A methionine sits on a strand of our target, where the hydrophobic side chains of a nanobody gather around it. The target is a DUF2188 domain-containing protein from Erythrobacteraceae, possibly just one domain of it. Every structure and binding effect we will discuss is computed, and none has been measured.

Here is the target: MIEYRFLTPRRRGKWYSTLGQAQAAANRIGAGFLDPGGTFVPYRGTVLEMREKTRPGIETEAPASGASA

And here is the starting nanobody: QLQLVESGGGLVQPGGSLRLSCEASGFISRWDLMGWYRQAPGKQRELVALIYNPESFAYADSVKGRFTISRDNAKNTVYLQMNSLRPEDTAIYYCAKILPAPGSGPNSDYAYWGKGTPVTVSS

Predicted starting complex, target first:
């Protein structure tokens, strides 16, 4: 499962389990806007962070850190 | 209607490399979240990599350092460079557009899926 958050230079969003929730939260803090077609457009300096988790609110294990080339 | 068509899969020896391509036949915005997932026989579809406007990436821990996602917005195409392949990487690989809300596509898990391209890494 993937979680999403938007970051700005001044604020860090919460982690959300759907992209739409993260986009709505980013919109509320002025990190971007929804265009007429429904696409979220981030302002300059806004970035999306993503992380993999097995369950909401459960720490992901990361034993695979040594699996990289 | 958006169609995602994957290509570049095949049979490869362990330690080998493949480059997968995903061409979109409809419009995709530079702000659409795109990615690759895979499904091995008898397993659930799992994340491989995500890309959001060339500066934001996510990778499954199992592929970090070996796989690289990229996109060429002018060509409406997303790529997955797979290096140091292992038998465990054997799966059908699916291109995806991640949706803000549930779509009508397969699995209904907030993604619009391509048809998939098979990758076999034989030991």
């Amino acid at each position: 499962m993937i979680e999403y958050r938007f970051l700005t230079p001044r604020r860090r969003g919460k982690w959300y389990s759907t992209l739409g929730q993260a986009q709505a939260a980013a919109n509320r803090i002025g990190a971007g806007f929804l265009d007429p077609g429904g696409t979220f457009v981030p302002y300059r300096g806004t970035v999306l962070e993503m992380r993999e988790k097995t369950r909401p609110g459960i720490e992901t294990e990361a034993p695979a850190s040594g699996a990289s080339a | 209607q958006l169609q995602l068509v994957e290509s570049g899969g095949g049979l490869v020896q362990p330690g080998g490399s493949l480059r997968l391509s995903c061409e979109a036949s409809g419009f995709i915005s530079r702000w659409d979240l795109m990615g690759w997932y895979r499904q091995a026989p008898g397993k659930q579809r799992e994340l491989v990599a995500l890309i959001y406007n060339p500066e934001s990436f996510a990778y499954a821990d199992s592929v970090k350092g070996r796989f690289t996602i990229s996109r060429d917005n002018a060509k409406n195409t997303v790529y997955l460079q797979m290096n140091s392949l292992r038998p465990e990487d054997t799966a059908i690989y699916y291109c995806a557009k991640i949706l803000p809300a549930p779509g009508s596509g397969p699995n209904s898990d907030y993604a619009y899926w391509g048809k998939g391209t098979p990758v076999t890494v034989s030991s």

Numbering runs sequentially along each chain, with no antibody scheme. Our methionine is target M50, met by binder L33, L50 and A58. Each trial edits the best design so far, which we call the template, and is compared with it. Edits are always to the binder.

## Trial 1: L33I and S56G

In CDR1, L33 rests against target Y4, L19, L48 and M50, while S56 in CDR2 hydrogen-bonds to the backbone of target L48. Together, L33I and S56G are expected to reduce affinity. The variant cannot be placed reliably. Altered branching or the missing hydroxyl could be responsible, but we cannot separate them.

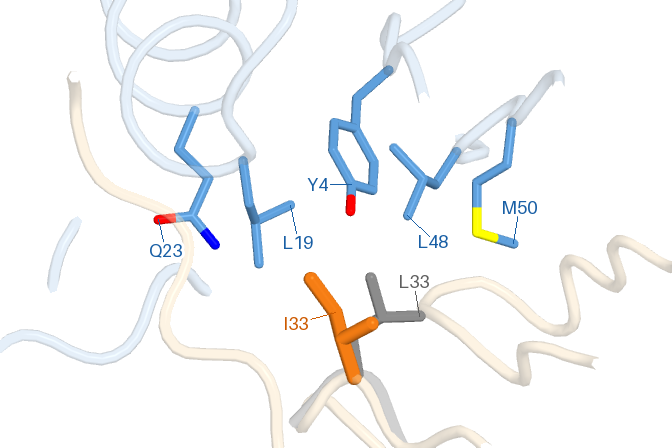
L33I overlaid on the template's pose, with the old side chain gray, the new one orange, and target Y4, L19, Q23, L48 and M50 blue. These views use one predicted model apiece and draw its polar contacts as dashes; the text follows the consensus of the predictions, so the two can differ.

## Trial 2: L50D and I98Y

Next we pair L50D with I98Y. L50 in CDR2 lies against target I2 and M50, and I98 in CDR3 grazes target Y4 and L19. The pair ranks lower, with no dependable binding geometry. Burying a charge is probably costly, though the bulkier tyrosine may also interfere.

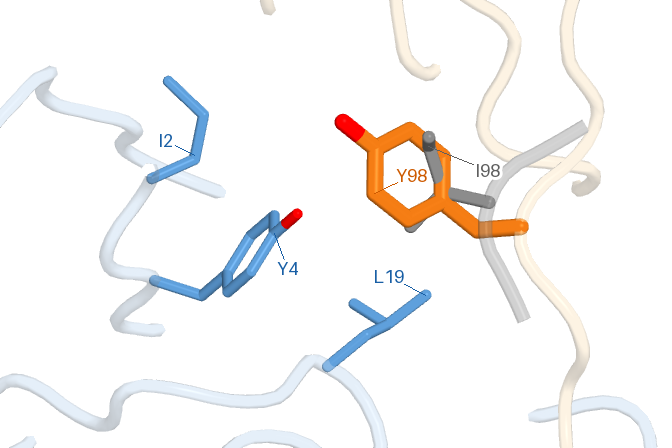
I98Y overlaid on the template's pose, beside target I2, Y4 and L19.

## Trial 3: L50M

What about L50M alone, which keeps a hydrophobic side chain beside target I2 and M50? Predicted binding is reduced, and the pose is uncertain. Hydrophobicity may not be enough here: leucine's compact, branched shape perhaps fits better than flexible methionine.

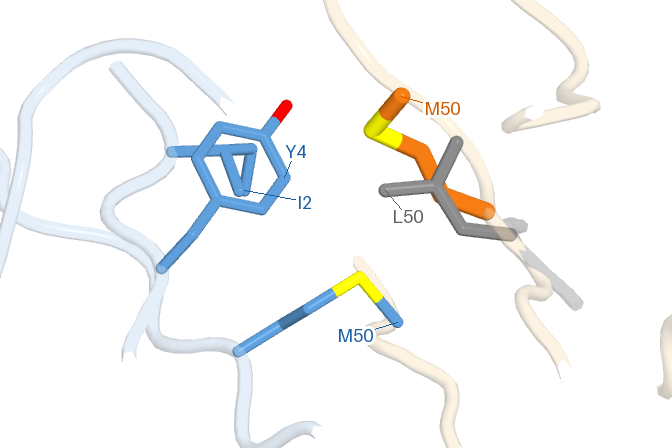
L50M beside target I2, Y4 and M50.

## Trial 4: Y52I

Y52, also in CDR2, nestles against target F6, P42 and L48. Y52I is computed to be unfavorable. We have no trustworthy contacts to inspect, but isoleucine probably cannot cover this patch as a flat ring does.

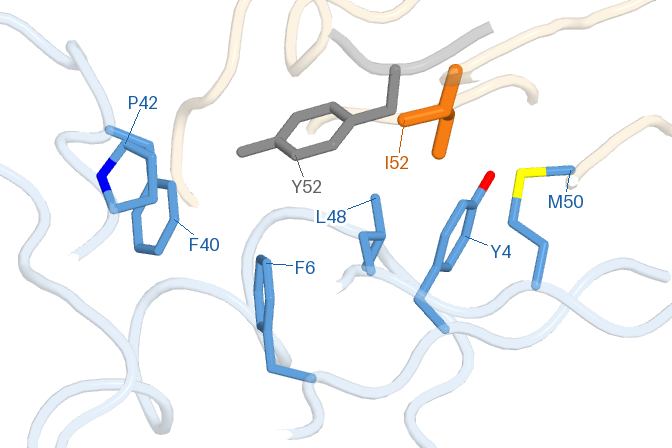
Y52I among target residues including F6, P42 and L48.

## Trial 5: Y52F and A111Y

Y52F removes the hydroxyl from that same ring, and A111Y enlarges a CDR3 residue with no consistent target contact. Predicted binding is greatly improved, and both edits enter the template.

F52 meets target F6, P42 and L48, plus F40. Y111 brushes target I2 and Y4, and binder D109 now reaches target L19. A plain ring plausibly suits the nonpolar patch, although this trial cannot divide the credit.

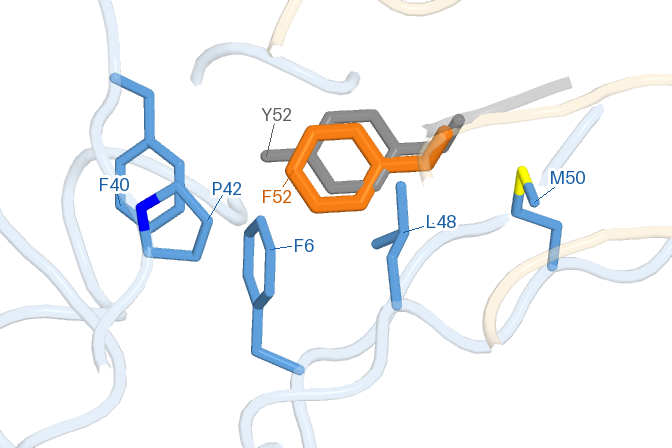
Y52F with target F6, F40, P42, L48 and M50.

## Trial 6: Y111D

Y111D puts an acid where tyrosine lightly touches target I2 and Y4. The variant ranks far lower. D111 makes no lasting contact, the pose moves, and binder D109 loses its hold on target T18 and L19. The tyrosine may help position CDR3, or the added charge may disturb it.

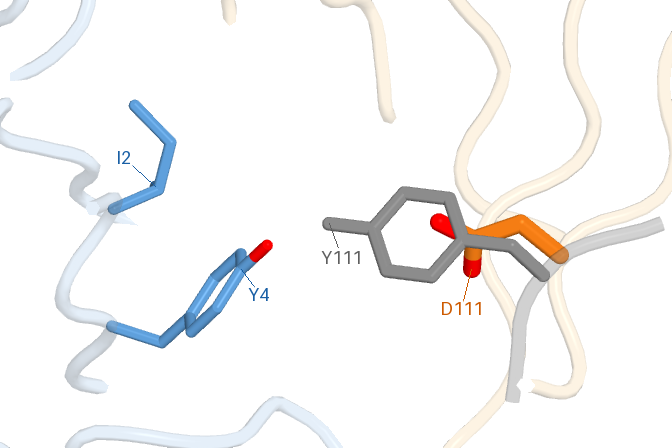
Y111D near target I2 and Y4.

## Trial 7: A58L

Back in CDR2, A58 sits against target M50. A58L is expected to enhance affinity, so we carry it forward. Leucine keeps that contact and extends to target R51, while binder N107 gains a hydrogen bond to target Q21. The longer side chain probably buries more of the strand's surface.

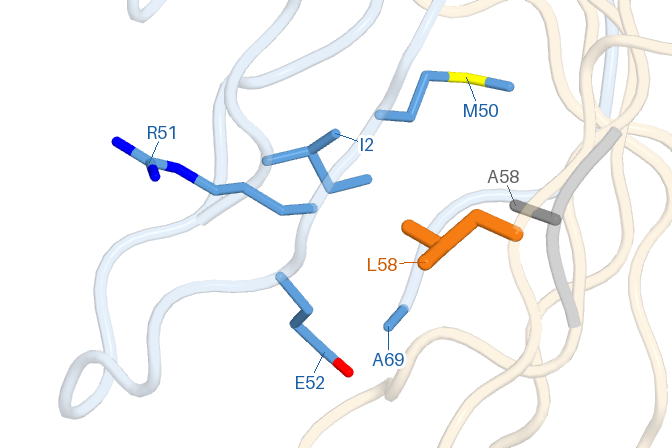
A58L with target residues including M50 and R51.

## Trial 8: S108L

S108 in CDR3 only skims target T18. With S108L, predicted binding is essentially unchanged, and the template keeps serine. Although the pose shifts, leucine makes the same glancing contact, suggesting there is little here to bury.

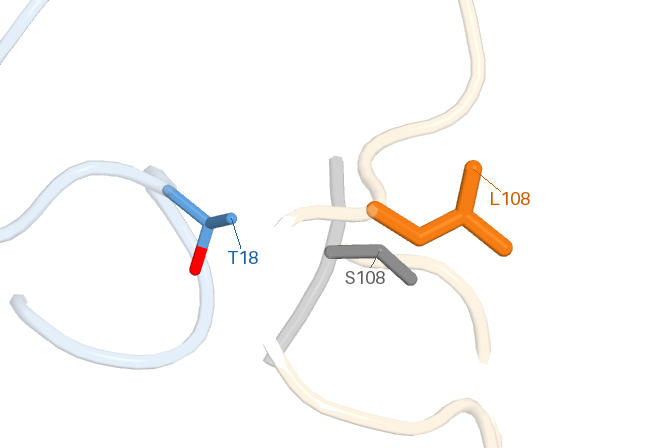
S108L next to target T18.

## Trial 9: I98G and P106S

Now we combine I98G and P106S in CDR3. I98 lightly contacts target Y4 and L19. P106 lies on the target helix at G20, Q21 and A24, and its backbone hydrogen-bonds to target T18 and Q21. The combination is computed to be strongly unfavorable.

In the shifted pose, G98 loses contact and S106 retains only a backbone hydrogen bond to target Q21, though binder Y111 gains one to target Y4. Lost packing and a floppier loop are likely causes, and either edit could contribute.

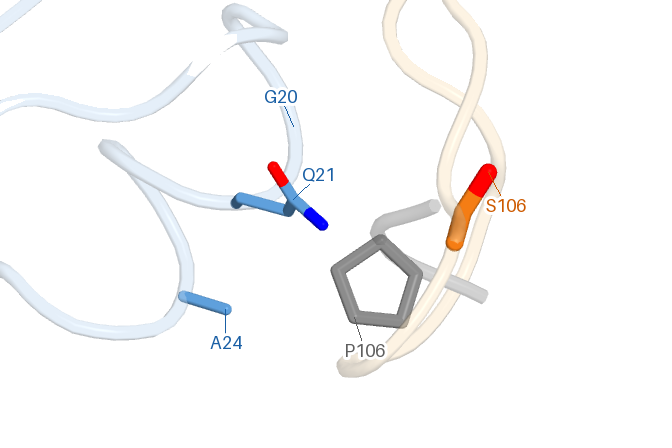
P106S beside target G20, Q21 and A24.

## Trial 10: P100E

Another CDR3 proline, P100, presses against target G20 and Q23. P100E is predicted to be very harmful, and no convincing pose emerges. Glycine lets a partner approach a helix closely, which probably suits compact, rigid proline better than long, charged glutamate.

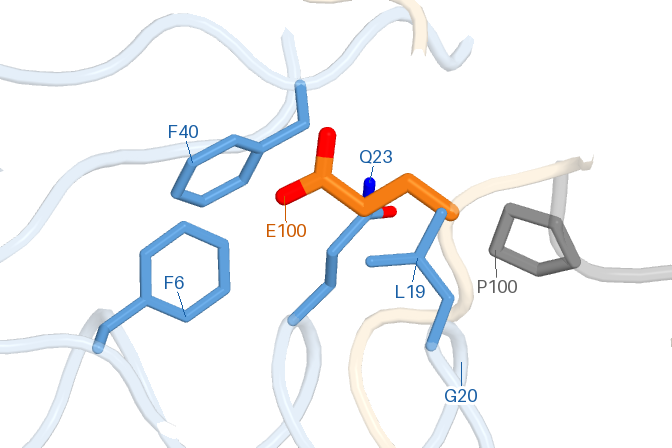
P100E overlaid on the template's pose, near target F6, L19, G20, Q23 and F40.

## Trial 11: L58N

L58 spans target M50 and R51, and L58N makes it polar at a similar size. This variant ranks lower. Asparagine touches only M50, as alanine did, which supports the idea that nonpolar reach matters here.

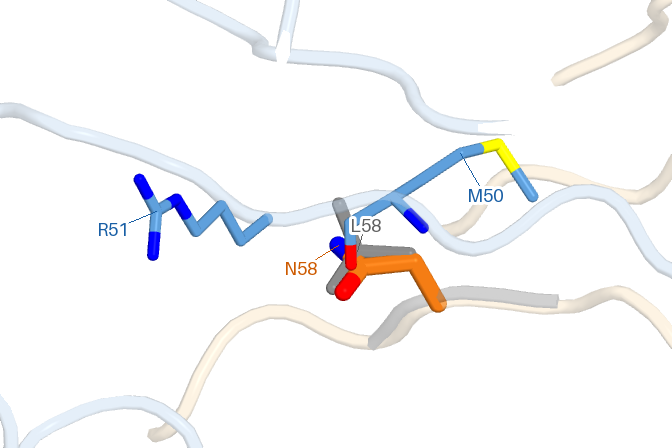
L58N with target M50 and R51, the template overlaid on the new pose.

## Trial 12: D32P and F57W

D32 in CDR1 has no persistent target contact, and F57 in CDR2 just grazes target M50. D32P with F57W is predicted to be harmless but no real help, so neither is kept. Tryptophan brushes target L48 and M50. As the pose adjusts, binder N53 gains a hydrogen bond to the target T46 backbone and binder W31 leaves target V41, changes that may offset each other.

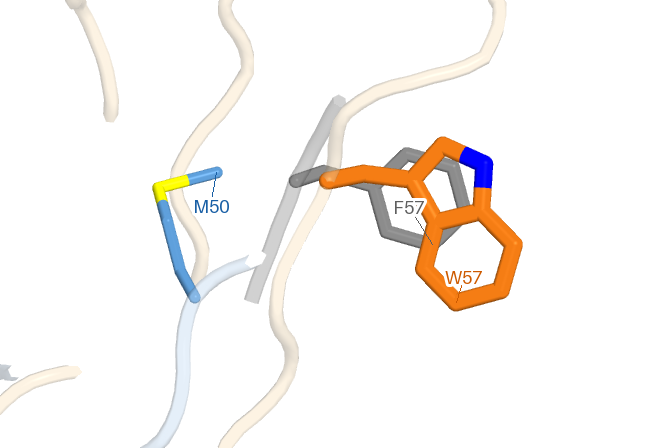
F57W beside target M50.

## Trial 13: L33D

In the current template, L33 contacts target Y4, L19 and M50. L33D is expected to reduce affinity sharply. The binder has no reliable placement, probably because a carboxylate gives up water here without finding a compensating partner.

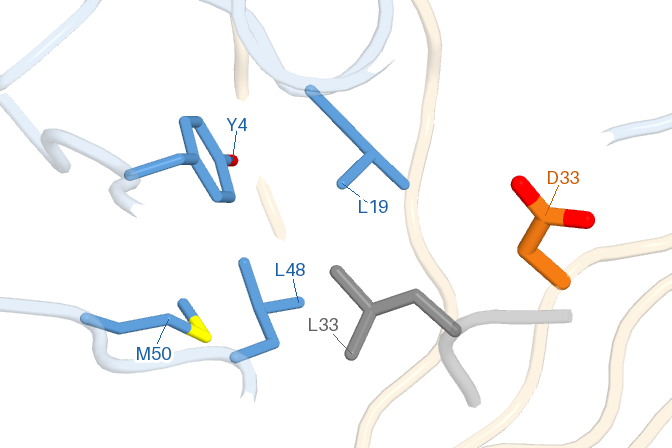
L33D among target Y4, L19, L48 and M50.

## Trial 14: F57I

We return to F57, at the fringe of target M50, with F57I. The edit is predicted to be helpful and joins the template. Isoleucine touches M50 just as faintly, so the contacts do not explain the gain.

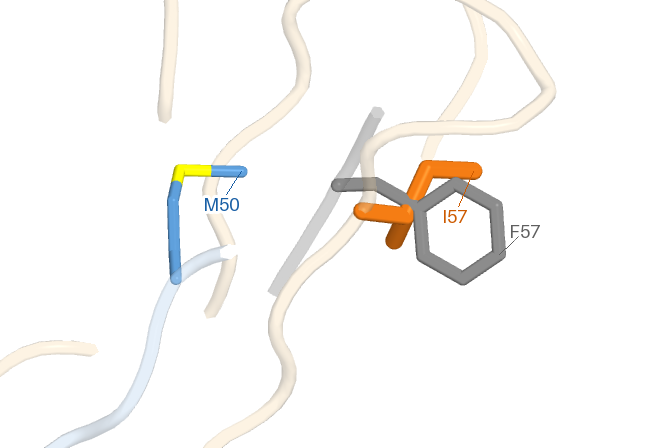
F57I beside target M50.

## Trial 15: D109N

D109 in CDR3 rests on target T18 and L19 and hydrogen-bonds to the backbone of L19 and G20. With D109N, predicted binding is reduced.

Asparagine keeps the T18 contact and the L19 bond and adds a bond to target Y4, but loses the G20 bond and L19 packing. Binder L33, L47 and P100 also lose target Y4, E52 and Q23, respectively. Aspartate's negative charge probably better suits the exposed backbone amides at the start of this helix.

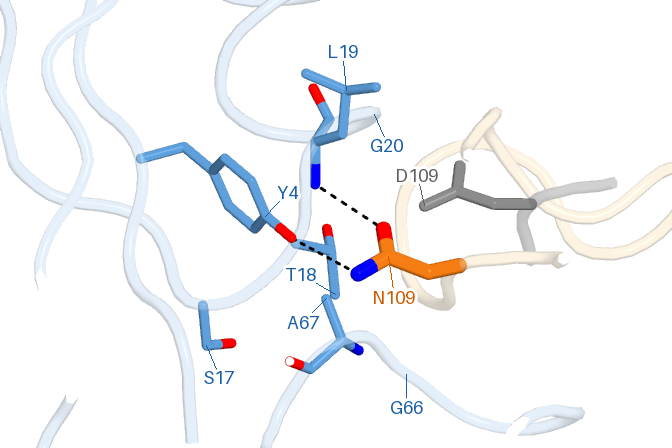
D109N with target residues including Y4, T18, L19 and G20.

## Trial 16: F52Y

F52Y restores the hydroxyl to the ring facing target F6, P42 and L48. It is computed to be unfavorable. Those contacts persist, though binder P100 loses target Q23. This isolates a preference for phenylalanine, perhaps because the hydroxyl is costly to bury.

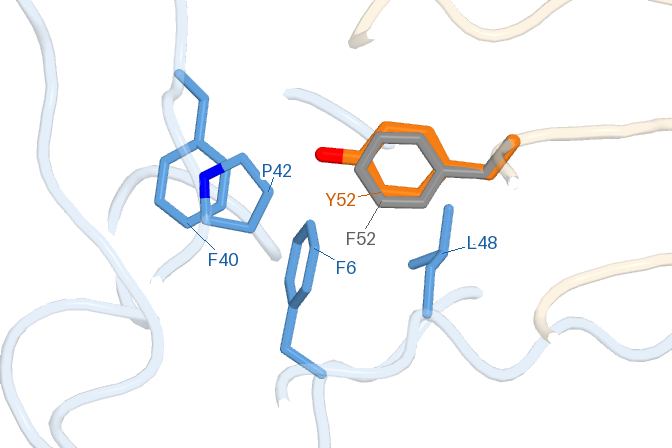
F52Y with target F6, F40, P42 and L48, the template overlaid on the new pose.

## What the target wants

The best design carries Y52F, F57I, A58L and A111Y. It ranks far higher than the start, and its interface is predicted with moderate confidence.

Here is its sequence: QLQLVESGGGLVQPGGSLRLSCEASGFISRWDLMGWYRQAPGKQRELVALIFNPESILYADSVKGRFTISRDNAKNTVYLQMNSLRPEDTAIYYCAKILPAPGSGPNSDYYYWGKGTPVTVSS

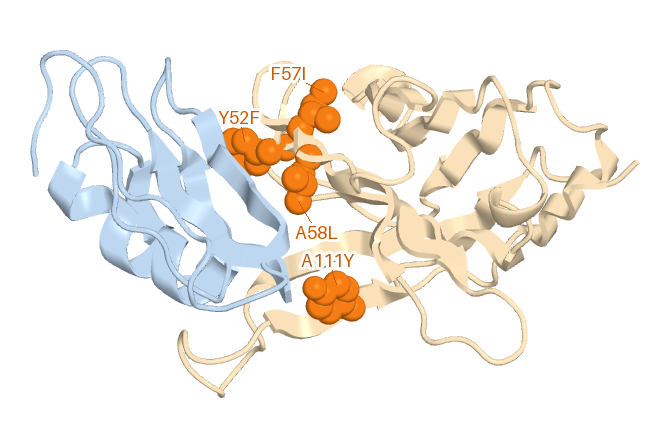
The whole final complex, with the target pale blue, the binder pale orange, and side chains that differ from the start as orange spheres.

The predictions favor a well-fitted nonpolar surface over the target's strands. That means binder leucines at 33, 50 and 58 around target M50, and phenylalanine at 52 against target F6, P42 and L48. Alongside, binder N53 and S56 hydrogen-bond to the target backbone.

At the target's helix, they favor keeping binder P100 and P106 close against it, with D109 accepting backbone hydrogen bonds at its start. Isoleucine at binder 57 is preferred for unclear reasons, and tyrosine at 111 ranks far above aspartate despite its light contact.

Finally, the predictions argue against acids at binder 33, 100, 111 and probably 50, against losing the ring at 52 or the charge at 109, and against edits likely to loosen CDR3.